# Antibody variants against large ribosomal subunit protein mL49

The target is large ribosomal subunit protein mL49 from Agaricomycetes.

Target sequence: MASPTTASIQPLKQLPYLIRRNANSNLPVYTDIRNAGTRHLLNVRNVEGDIDALARDISSSLFPANTSEATKMRIHTIRSRHLVIQGGRWKNEVMDWLQKRGF

Starting antibody Fv, numbered sequentially along each chain: VH: EVQLVESGGGLVKPGGSLRLSCAASGFTFENYLMHWVRQTPEKRLEWVATISNSSFLIYFPDSVKGRFTISRDNAKNSLYLQMNSLRAEDTAVYYCARDAKSPTGSRGGGMDVWGQGTTVTVSS VL: DIVMTQTPLSLSVTPGQPASISCKSSQRLQYGDDDDDLNWYLQKPGQSPQLLIYYASNRFSGVPDRFSGSGSGTDFTLKISRVEAEDVGVYYCMQDYTSPYTFGGGTKVEIK

In silico complex, binder last:
Amino acid sequence: MASPTTASIQPLKQLPYLIRRNANSNLPVYTDIRNAGTRHLLNVRNVEGDIDALARDISSSLFPANTSEATKMRIHTIRSRHLVIQGGRWKNEVMDWLQKRGF
Amino acid sequence: EVQLVESGGGLVKPGGSLRLSCAASGFTFENYLMHWVRQTPEKRLEWVATISNSSFLIYFPDSVKGRFTISRDNAKNSLYLQMNSLRAEDTAVYYCARDAKSPTGSRGGGMDVWGQGTTVTVSS
Amino acid sequence: DIVMTQTPLSLSVTPGQPASISCKSSQRLQYGDDDDDLNWYLQKPGQSPQLLIYYASNRFSGVPDRFSGSGSGTDFTLKISRVEAEDVGVYYCMQDYTSPYTFGGGTKVEIK
């Protein structure tokens, strides 16, 4: 009756983006410091798939709504390939967030 | 076959409003980041707005921030620019343009598809 | 804002001769080890702009190989090895490295 033997019946939808670990088996999350140390950018590099969806998910769930961090966070992308987060020193938070989603 | 067609331009007095539309065809519109770019009477090109696939990421230069709004309707393959509090310096030909990057596409850069433009004239 | 400075403002070129256009940015257009975020467009008379070169040196699909882009950092060049009548128009460089994205002032190329 049901189609129990087909892979086309996938019960879980995969995320629309993928972040692969680098050659050292680390998440590709890097701090980039500019303007003589006064501007800190956090990069998630080489995002595959829908980077717009990644940006939206991080913006909505990295920090609780109405926190100072959520209010200060700014996200942009470079060449639809790298996600850049500014407003804080949040490398550990971003790495935890990615790990919790299986990256 | 890939095509962008702008409409909604016209003559308006300072302080007025206009809404521009851009109809897309021949490609999967919802996969592409889209831009508005304008060309002044002096032939300078100025970037005006960017909107991402899902409308989550939206960017403007300071010259139009707070006065212009960009939106898209992925079901209708349409991009919009709402222009309020228009000034004489907003007089230009307005183009919609597709960003070459796609989440599922090959490597690319720049704005690879442009419409024919629609003329906005802001004059007393 | 990143200022894009093009020189010359205009060129008058004998058909078949080379042309060279300079674009200088007020800041580097390279993020990490990525390509430079510098694009070149041509606007032919009466037409919309069209993409020629992206990432400083990559020809867009269908662009003849007489067009080449080069440079890195802040200094970029577009060359046309042999100018043809169809190459007439205004050439613009553009950075999409950081918002606000900015264009050069344009270089008009004419046949004499």

The structures and binding effects described here, however plausible, are computed and not measured.

## CDR-H2, CDR-H3 and the light-chain loops

Round 1 combines heavy-chain Tyr59Trp with light-chain Tyr97Asn and is predicted to weaken binding. In the starting design, Tyr59 of CDR-H2 lies against target His76, while Tyr97 of CDR-L3 only grazes target Arg34. The variant cannot be placed reliably on the target. The larger indole may fit poorly against the target strand, but neither change is tested alone.

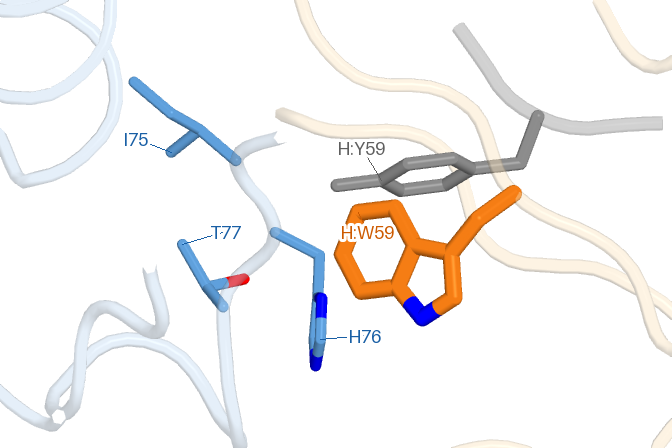
Heavy-chain Tyr59Trp, with the old side chain in gray, the new one in orange, and target Ile75, His76 and Thr77 in blue. Dashes in these pictures mark polar contacts in a single prediction; the text goes by what most predictions agree on, which may be fewer bonds.

In round 2, light-chain Asp35Tyr is disfavored by the calculation. Asp35, in CDR-L1, makes a backbone hydrogen bond with target Arg79, and no dependable binding geometry emerges with tyrosine. A bulky neutral ring could disturb the loop's shape, and it removes negative charge near an arginine.

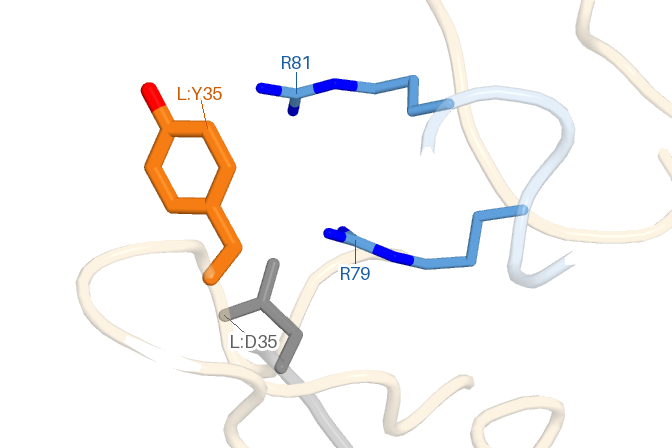
Light-chain Asp35Tyr beside target Arg79 and Arg81.

Round 3 pairs light-chain Asp35Tyr with light-chain Tyr97Phe, giving what is expected to be a weaker binder than the starting design. Its placement is again uncertain. The Asp35 change beside target Arg79 is already unfavorable alone, so little can be inferred about removing the hydroxyl from the peripheral Tyr97.

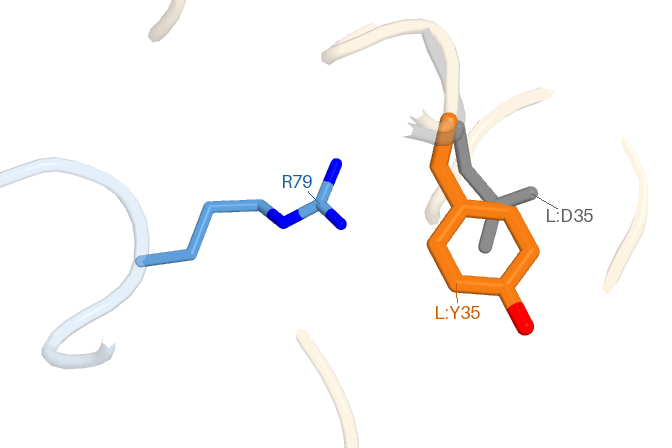
Light-chain Asp35Tyr near target Arg79, with the variant overlaid on the earlier design's pose.

Heavy-chain Ser54Phe and Lys101Asn, in round 4, are together predicted to destabilize the complex. Ser54 of CDR-H2 makes backbone and side-chain hydrogen bonds with target Asp52, and Lys101 of CDR-H3 rests against target Arg79 and Ser80. The new contacts cannot be assigned. Phenylalanine has no hydroxyl to offer the carboxylate, a plausible cost, though the shorter asparagine may also contribute.

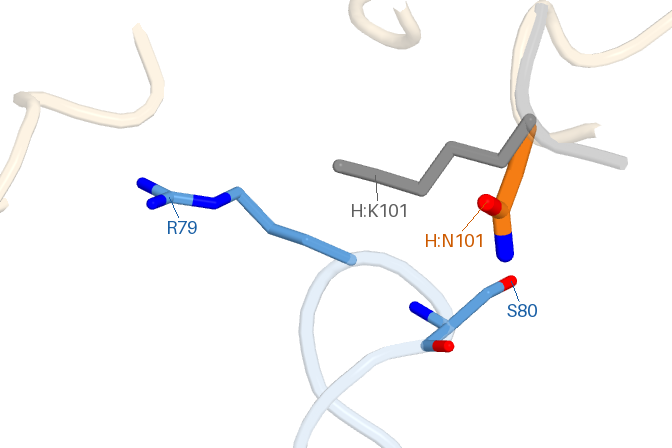
Heavy-chain Lys101Asn near target Arg79 and Ser80, superimposed on the earlier design's pose.

## CDR-H2 and the target helix

Round 5 makes heavy-chain Leu57Phe, which is predicted to diminish binding. Leu57 touches Ala55 on the target helix, whereas the phenylalanine variant has no well-defined position on the target. Contact with an alanine implies a close approach to the helix, which may leave too little room for a rigid ring.

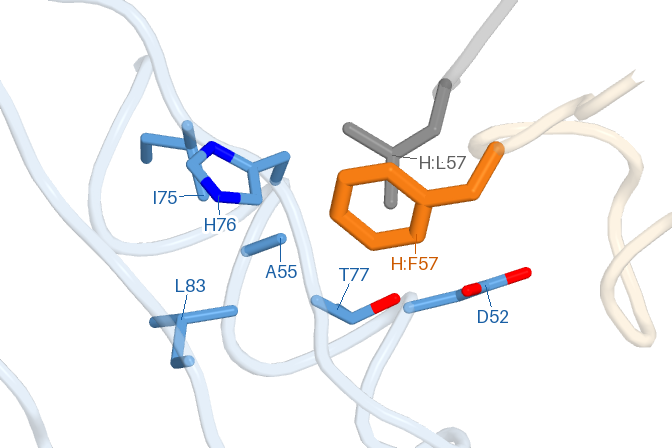
Heavy-chain Leu57Phe with target residues including Asp52, Ala55, Ile75 and Thr77.

The changes in round 6, heavy-chain Asn53Ser and Phe56Glu, are disfavored by the calculation. Asn53 sits against target Asp52, and Phe56 covers target Ala55, Arg56 and Ser59. The variant yields no trustworthy complex. Glutamate could in principle pair with the arginine, but it gives up a broad nonpolar face. Its effect cannot be separated from that of the serine.

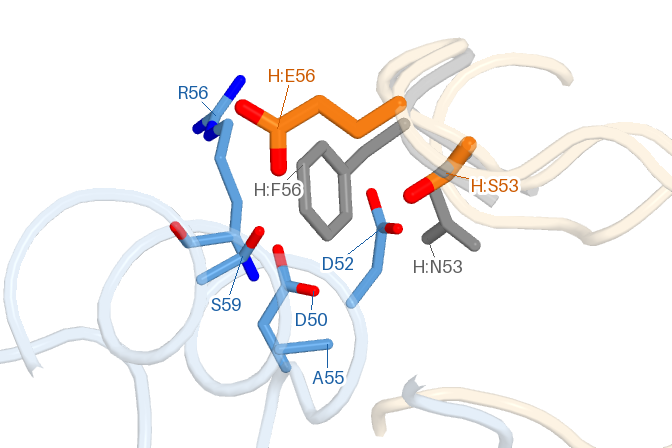
Heavy-chain Phe56Glu and Asn53Ser overlaid on the earlier design's pose, with target Asp50, Asp52, Ala55, Arg56 and Ser59.

In round 7, heavy-chain Phe56Tyr is predicted to weaken binding. Only a hydroxyl is added to the ring that covers the target helix, yet the binding mode becomes uncertain. Taken with the glutamate variant, this suggests a preference for a nonpolar side chain here.

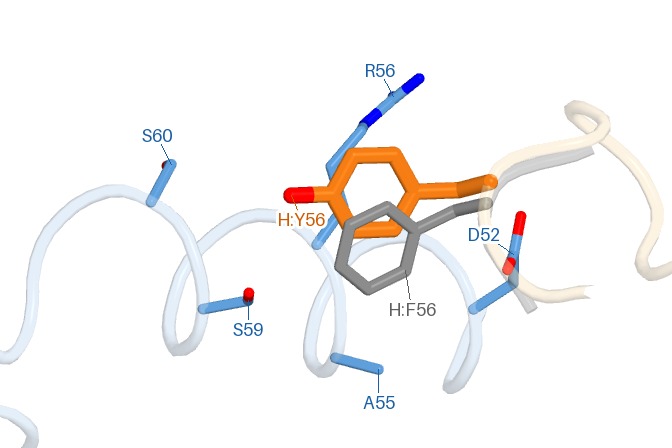
Heavy-chain Phe56Tyr superimposed on the earlier design's pose, near target Ala55, Arg56, Ser59 and Ser60.

Round 8 introduces heavy-chain Asn53Asp and Tyr59Lys, and the result is expected to be a weaker binder. The original residues contact target Asp52 and His76, respectively, and their replacements cannot be located with confidence. Aspartate may be repelled by target Asp50 and Asp52, while lysine lacks a flat ring to lay against the histidine. Either could account for the outcome.

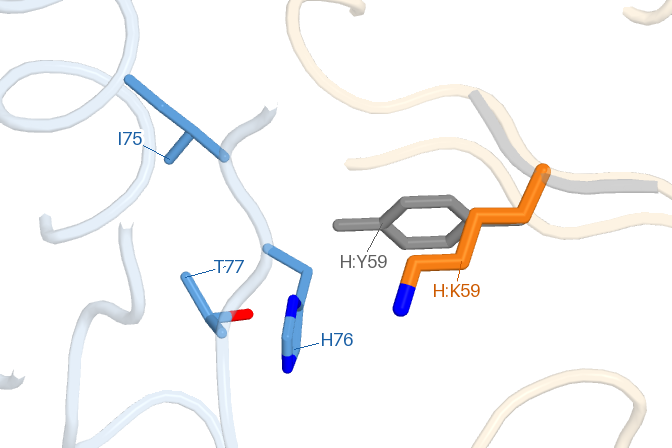
Heavy-chain Tyr59Lys overlaid on the earlier design's pose, beside target Ile75, His76 and Thr77.

## CDR-L1 and the target strands

Light-chain Tyr31Ala, in round 9, is predicted to destabilize the complex. Tyr31 hydrogen-bonds to target Asn43 and lies against that residue, Ile78 and His82, all on target strands. The variant has no reliable placement, and a methyl group probably cannot span this surface. The working design is still the starting sequence.

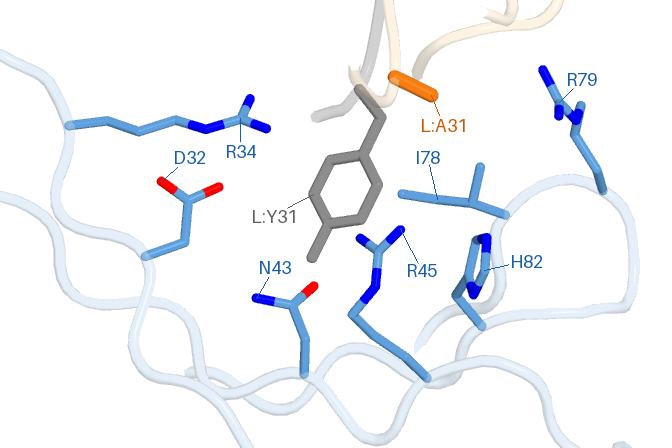
Light-chain Tyr31Ala superimposed on the earlier design's pose, among target residues including Asn43, Arg45, Ile78 and His82.

## CDR-H1 and CDR-H2

Round 10 makes heavy-chain Leu33Trp, which is predicted to strengthen binding greatly. Leu33, in CDR-H1, has no consistent contact with the target, whereas tryptophan reaches target Ser80 and probably fills space that leucine leaves empty. Elsewhere, heavy-chain Ser54 gains contact with target Arg56, heavy-chain Tyr59 gains a hydrogen bond to target Thr77, and heavy-chain Lys101 leaves target Arg79 and Ser80. This variant becomes the working design.

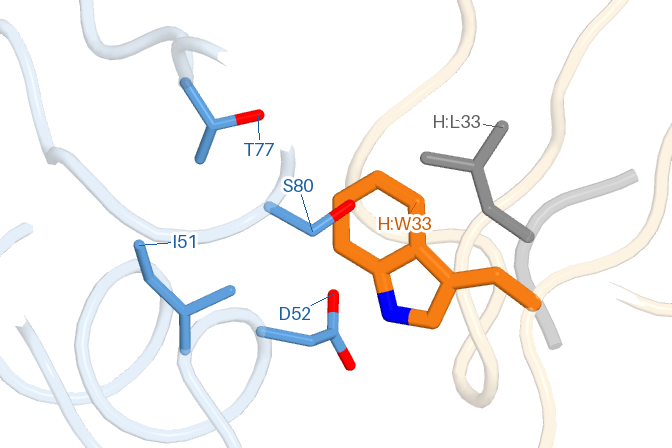
Heavy-chain Leu33Trp with target Ile51, Asp52, Thr77 and Ser80.

In round 11, heavy-chain Ser52Tyr is strongly disfavored by the calculation. Ser52, in CDR-H2, sits against target Asp52 and hydrogen-bonds to it. With tyrosine, no convincing arrangement of the complex emerges. Both residues carry a hydroxyl, but the ring holds it much farther out and likely crowds the site.

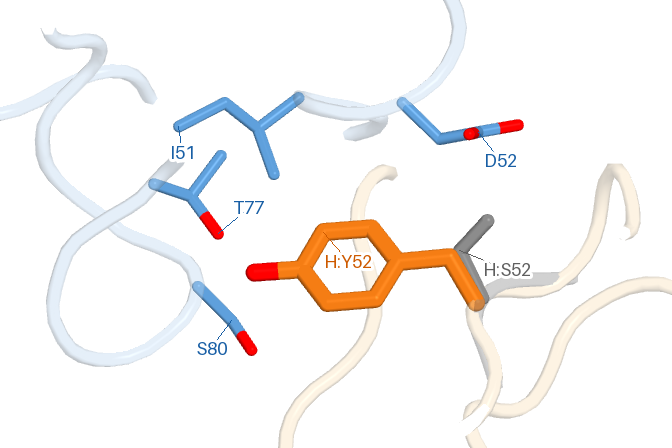
Heavy-chain Ser52Tyr overlaid on the earlier design's pose, near target Ile51, Asp52, Thr77 and Ser80.

## The target strands and neighboring loops

Round 12 combines heavy-chain Tyr59Thr with light-chain Tyr31Gln and is predicted to diminish binding. In the working design, Tyr59 contacts target His76 and hydrogen-bonds to the backbone and side chain of target Thr77. Threonine keeps none of this. Tyr31 hydrogen-bonds to target Asn43 and Arg45 and lies against target Arg45, Ile78, Arg79 and His82, while glutamine only touches Arg45.

Light-chain Asp34 also loses its contact and salt bridge with target Arg79, although heavy-chain Trp33 gains contact with target Thr77. Both replacements appear to lack the reach of tyrosine, but their separate costs are unknown.

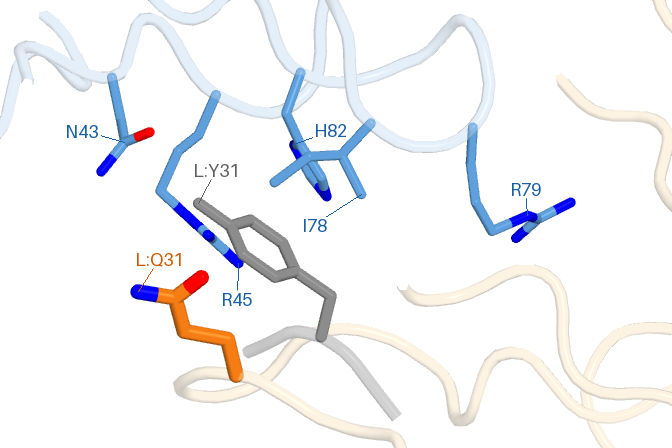
Light-chain Tyr31Gln with target Asn43, Arg45, Ile78, Arg79 and His82.

Heavy-chain Pro103Val and light-chain Tyr97Leu, in round 13, are predicted to boost binding. In CDR-H3, valine contacts target Asp50 as proline does. Tyr97, which lies against target Arg79 in the working design, gives way to a leucine that only brushes target Ile78. Heavy-chain Trp33 gains contact with target Thr77, and light-chain Asp34 loses a salt bridge to target Arg81. These contacts do not clearly explain the gain or assign it to either change. Both are carried into the working design.

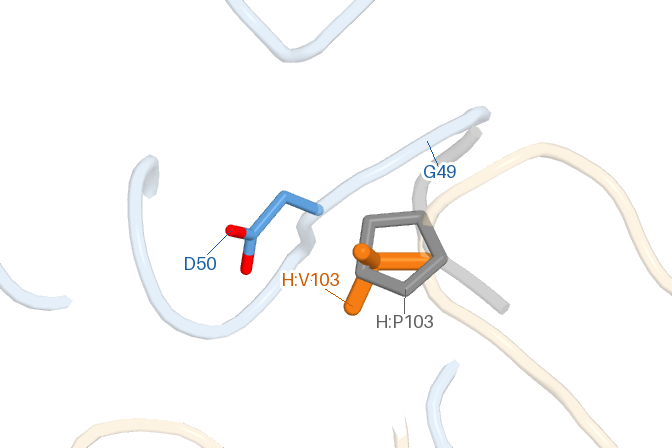
Heavy-chain Pro103Val beside target Gly49 and Asp50.

## Around target Asp50, Arg79 and Ser80

In round 14, heavy-chain Asn53Ala is predicted to weaken binding sharply. Asn53 now hydrogen-bonds to target Asp50 and rests against target Asp52, while alanine keeps only a marginal contact with the latter. Heavy-chain Ser54 also loses contact with target Arg56. At target Arg79, light-chain Asp34 loses its packing and light-chain Tyr55 its hydrogen bond, though Asp34 regains the salt bridge to target Arg81. The spread of these losses suggests that the amide helps position the wider interface.

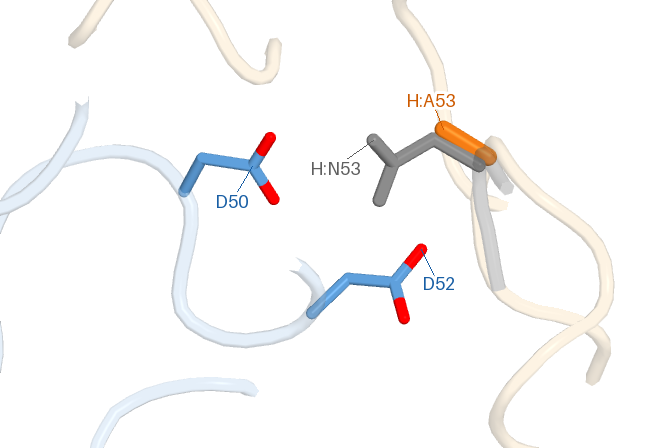
Heavy-chain Asn53Ala with target Asp50 and Asp52.

Round 15 makes light-chain Tyr55Leu, which is predicted to leave binding essentially unchanged. Tyr55, in CDR-L2, lies against target Arg79 and hydrogen-bonds to it, whereas leucine scarcely reaches it. Light-chain Tyr31 also loses its hydrogen bond to target Arg45. The CDR-L1 aspartates may hold the target's Arg79 well enough without help. The working design keeps Tyr55.

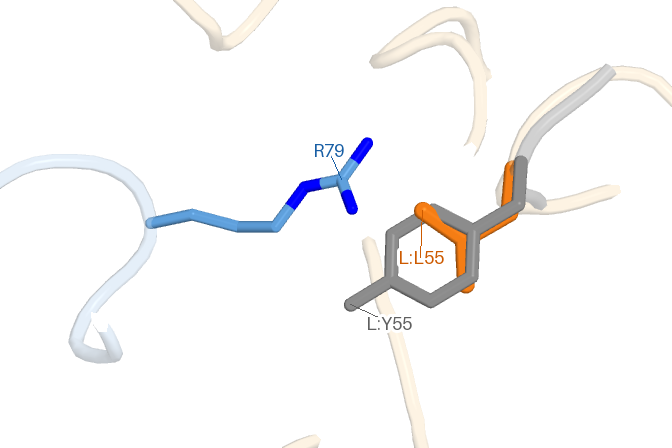
Light-chain Tyr55Leu beside target Arg79.

In round 16, heavy-chain Trp33Glu is predicted to destabilize the complex. Tryptophan spans target Ile51, Thr77 and Ser80. Glutamate instead hydrogen-bonds to Ser80, and heavy-chain Lys101 regains contact with target Arg79. These gains apparently do not replace the broad indole surface, a reading that also fits the poorer result with leucine. Trp33 is retained.

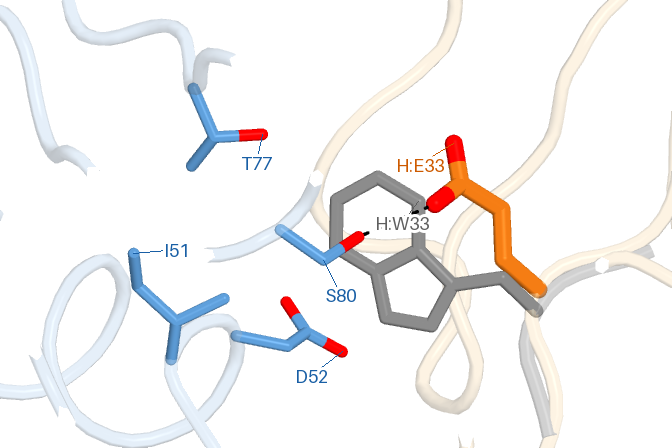
Heavy-chain Trp33Glu with target Ile51, Asp52, Thr77 and Ser80.

## The whole interface

The top-ranked design carries heavy-chain Leu33Trp and Pro103Val with light-chain Tyr97Leu. It is expected to be a much stronger binder than the starting design, and its interface is modelled with moderate confidence.

Final sequence: VH: EVQLVESGGGLVKPGGSLRLSCAASGFTFENYWMHWVRQTPEKRLEWVATISNSSFLIYFPDSVKGRFTISRDNAKNSLYLQMNSLRAEDTAVYYCARDAKSVTGSRGGGMDVWGQGTTVTVSS VL: DIVMTQTPLSLSVTPGQPASISCKSSQRLQYGDDDDDLNWYLQKPGQSPQLLIYYASNRFSGVPDRFSGSGSGTDFTLKISRVEAEDVGVYYCMQDLTSPYTFGGGTKVEIK

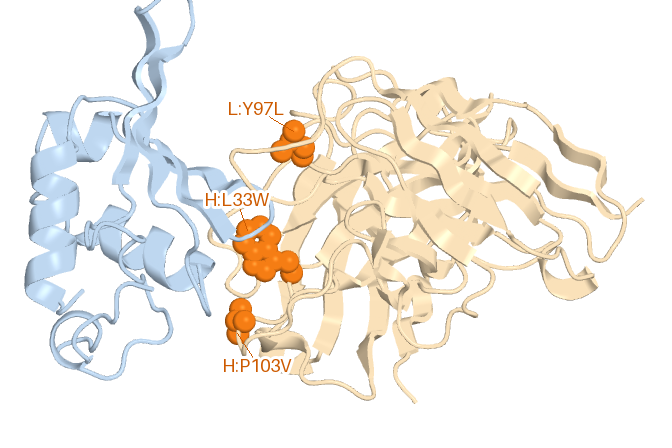
The final complex, with the target in pale blue, the antibody in pale orange and the side chains that differ from the start as orange spheres.

On the heavy chain, the predictions favor a large aromatic residue at position 33, where tryptophan covers target Ile51, Thr77 and Ser80 and outranks leucine and glutamate. The target's acidic Asp50 and Asp52 appear best met by small, neutral hydrogen-bond donors: heavy-chain Ser52, Asn53 and, on less direct evidence, Ser54. Against the target helix, the nonpolar heavy-chain Phe56 and Leu57 are preferred even to similar residues.

On the light chain, the predictions favor Tyr31 across the target strands and Asp35 beside target Arg79. Light-chain Asp34 and Asp37 form modelled salt bridges to that arginine but are never varied. Support for heavy-chain Tyr59 and Val103 and light-chain Leu97 comes only from paired changes, while light-chain position 55 tolerates leucine.

The largest predicted penalties come from adding bulk at heavy-chain Ser52 and removing the amide of heavy-chain Asn53. The calculations also argue against trading the rings at heavy-chain 33, 56 and 59 or light-chain 31 for small or charged side chains.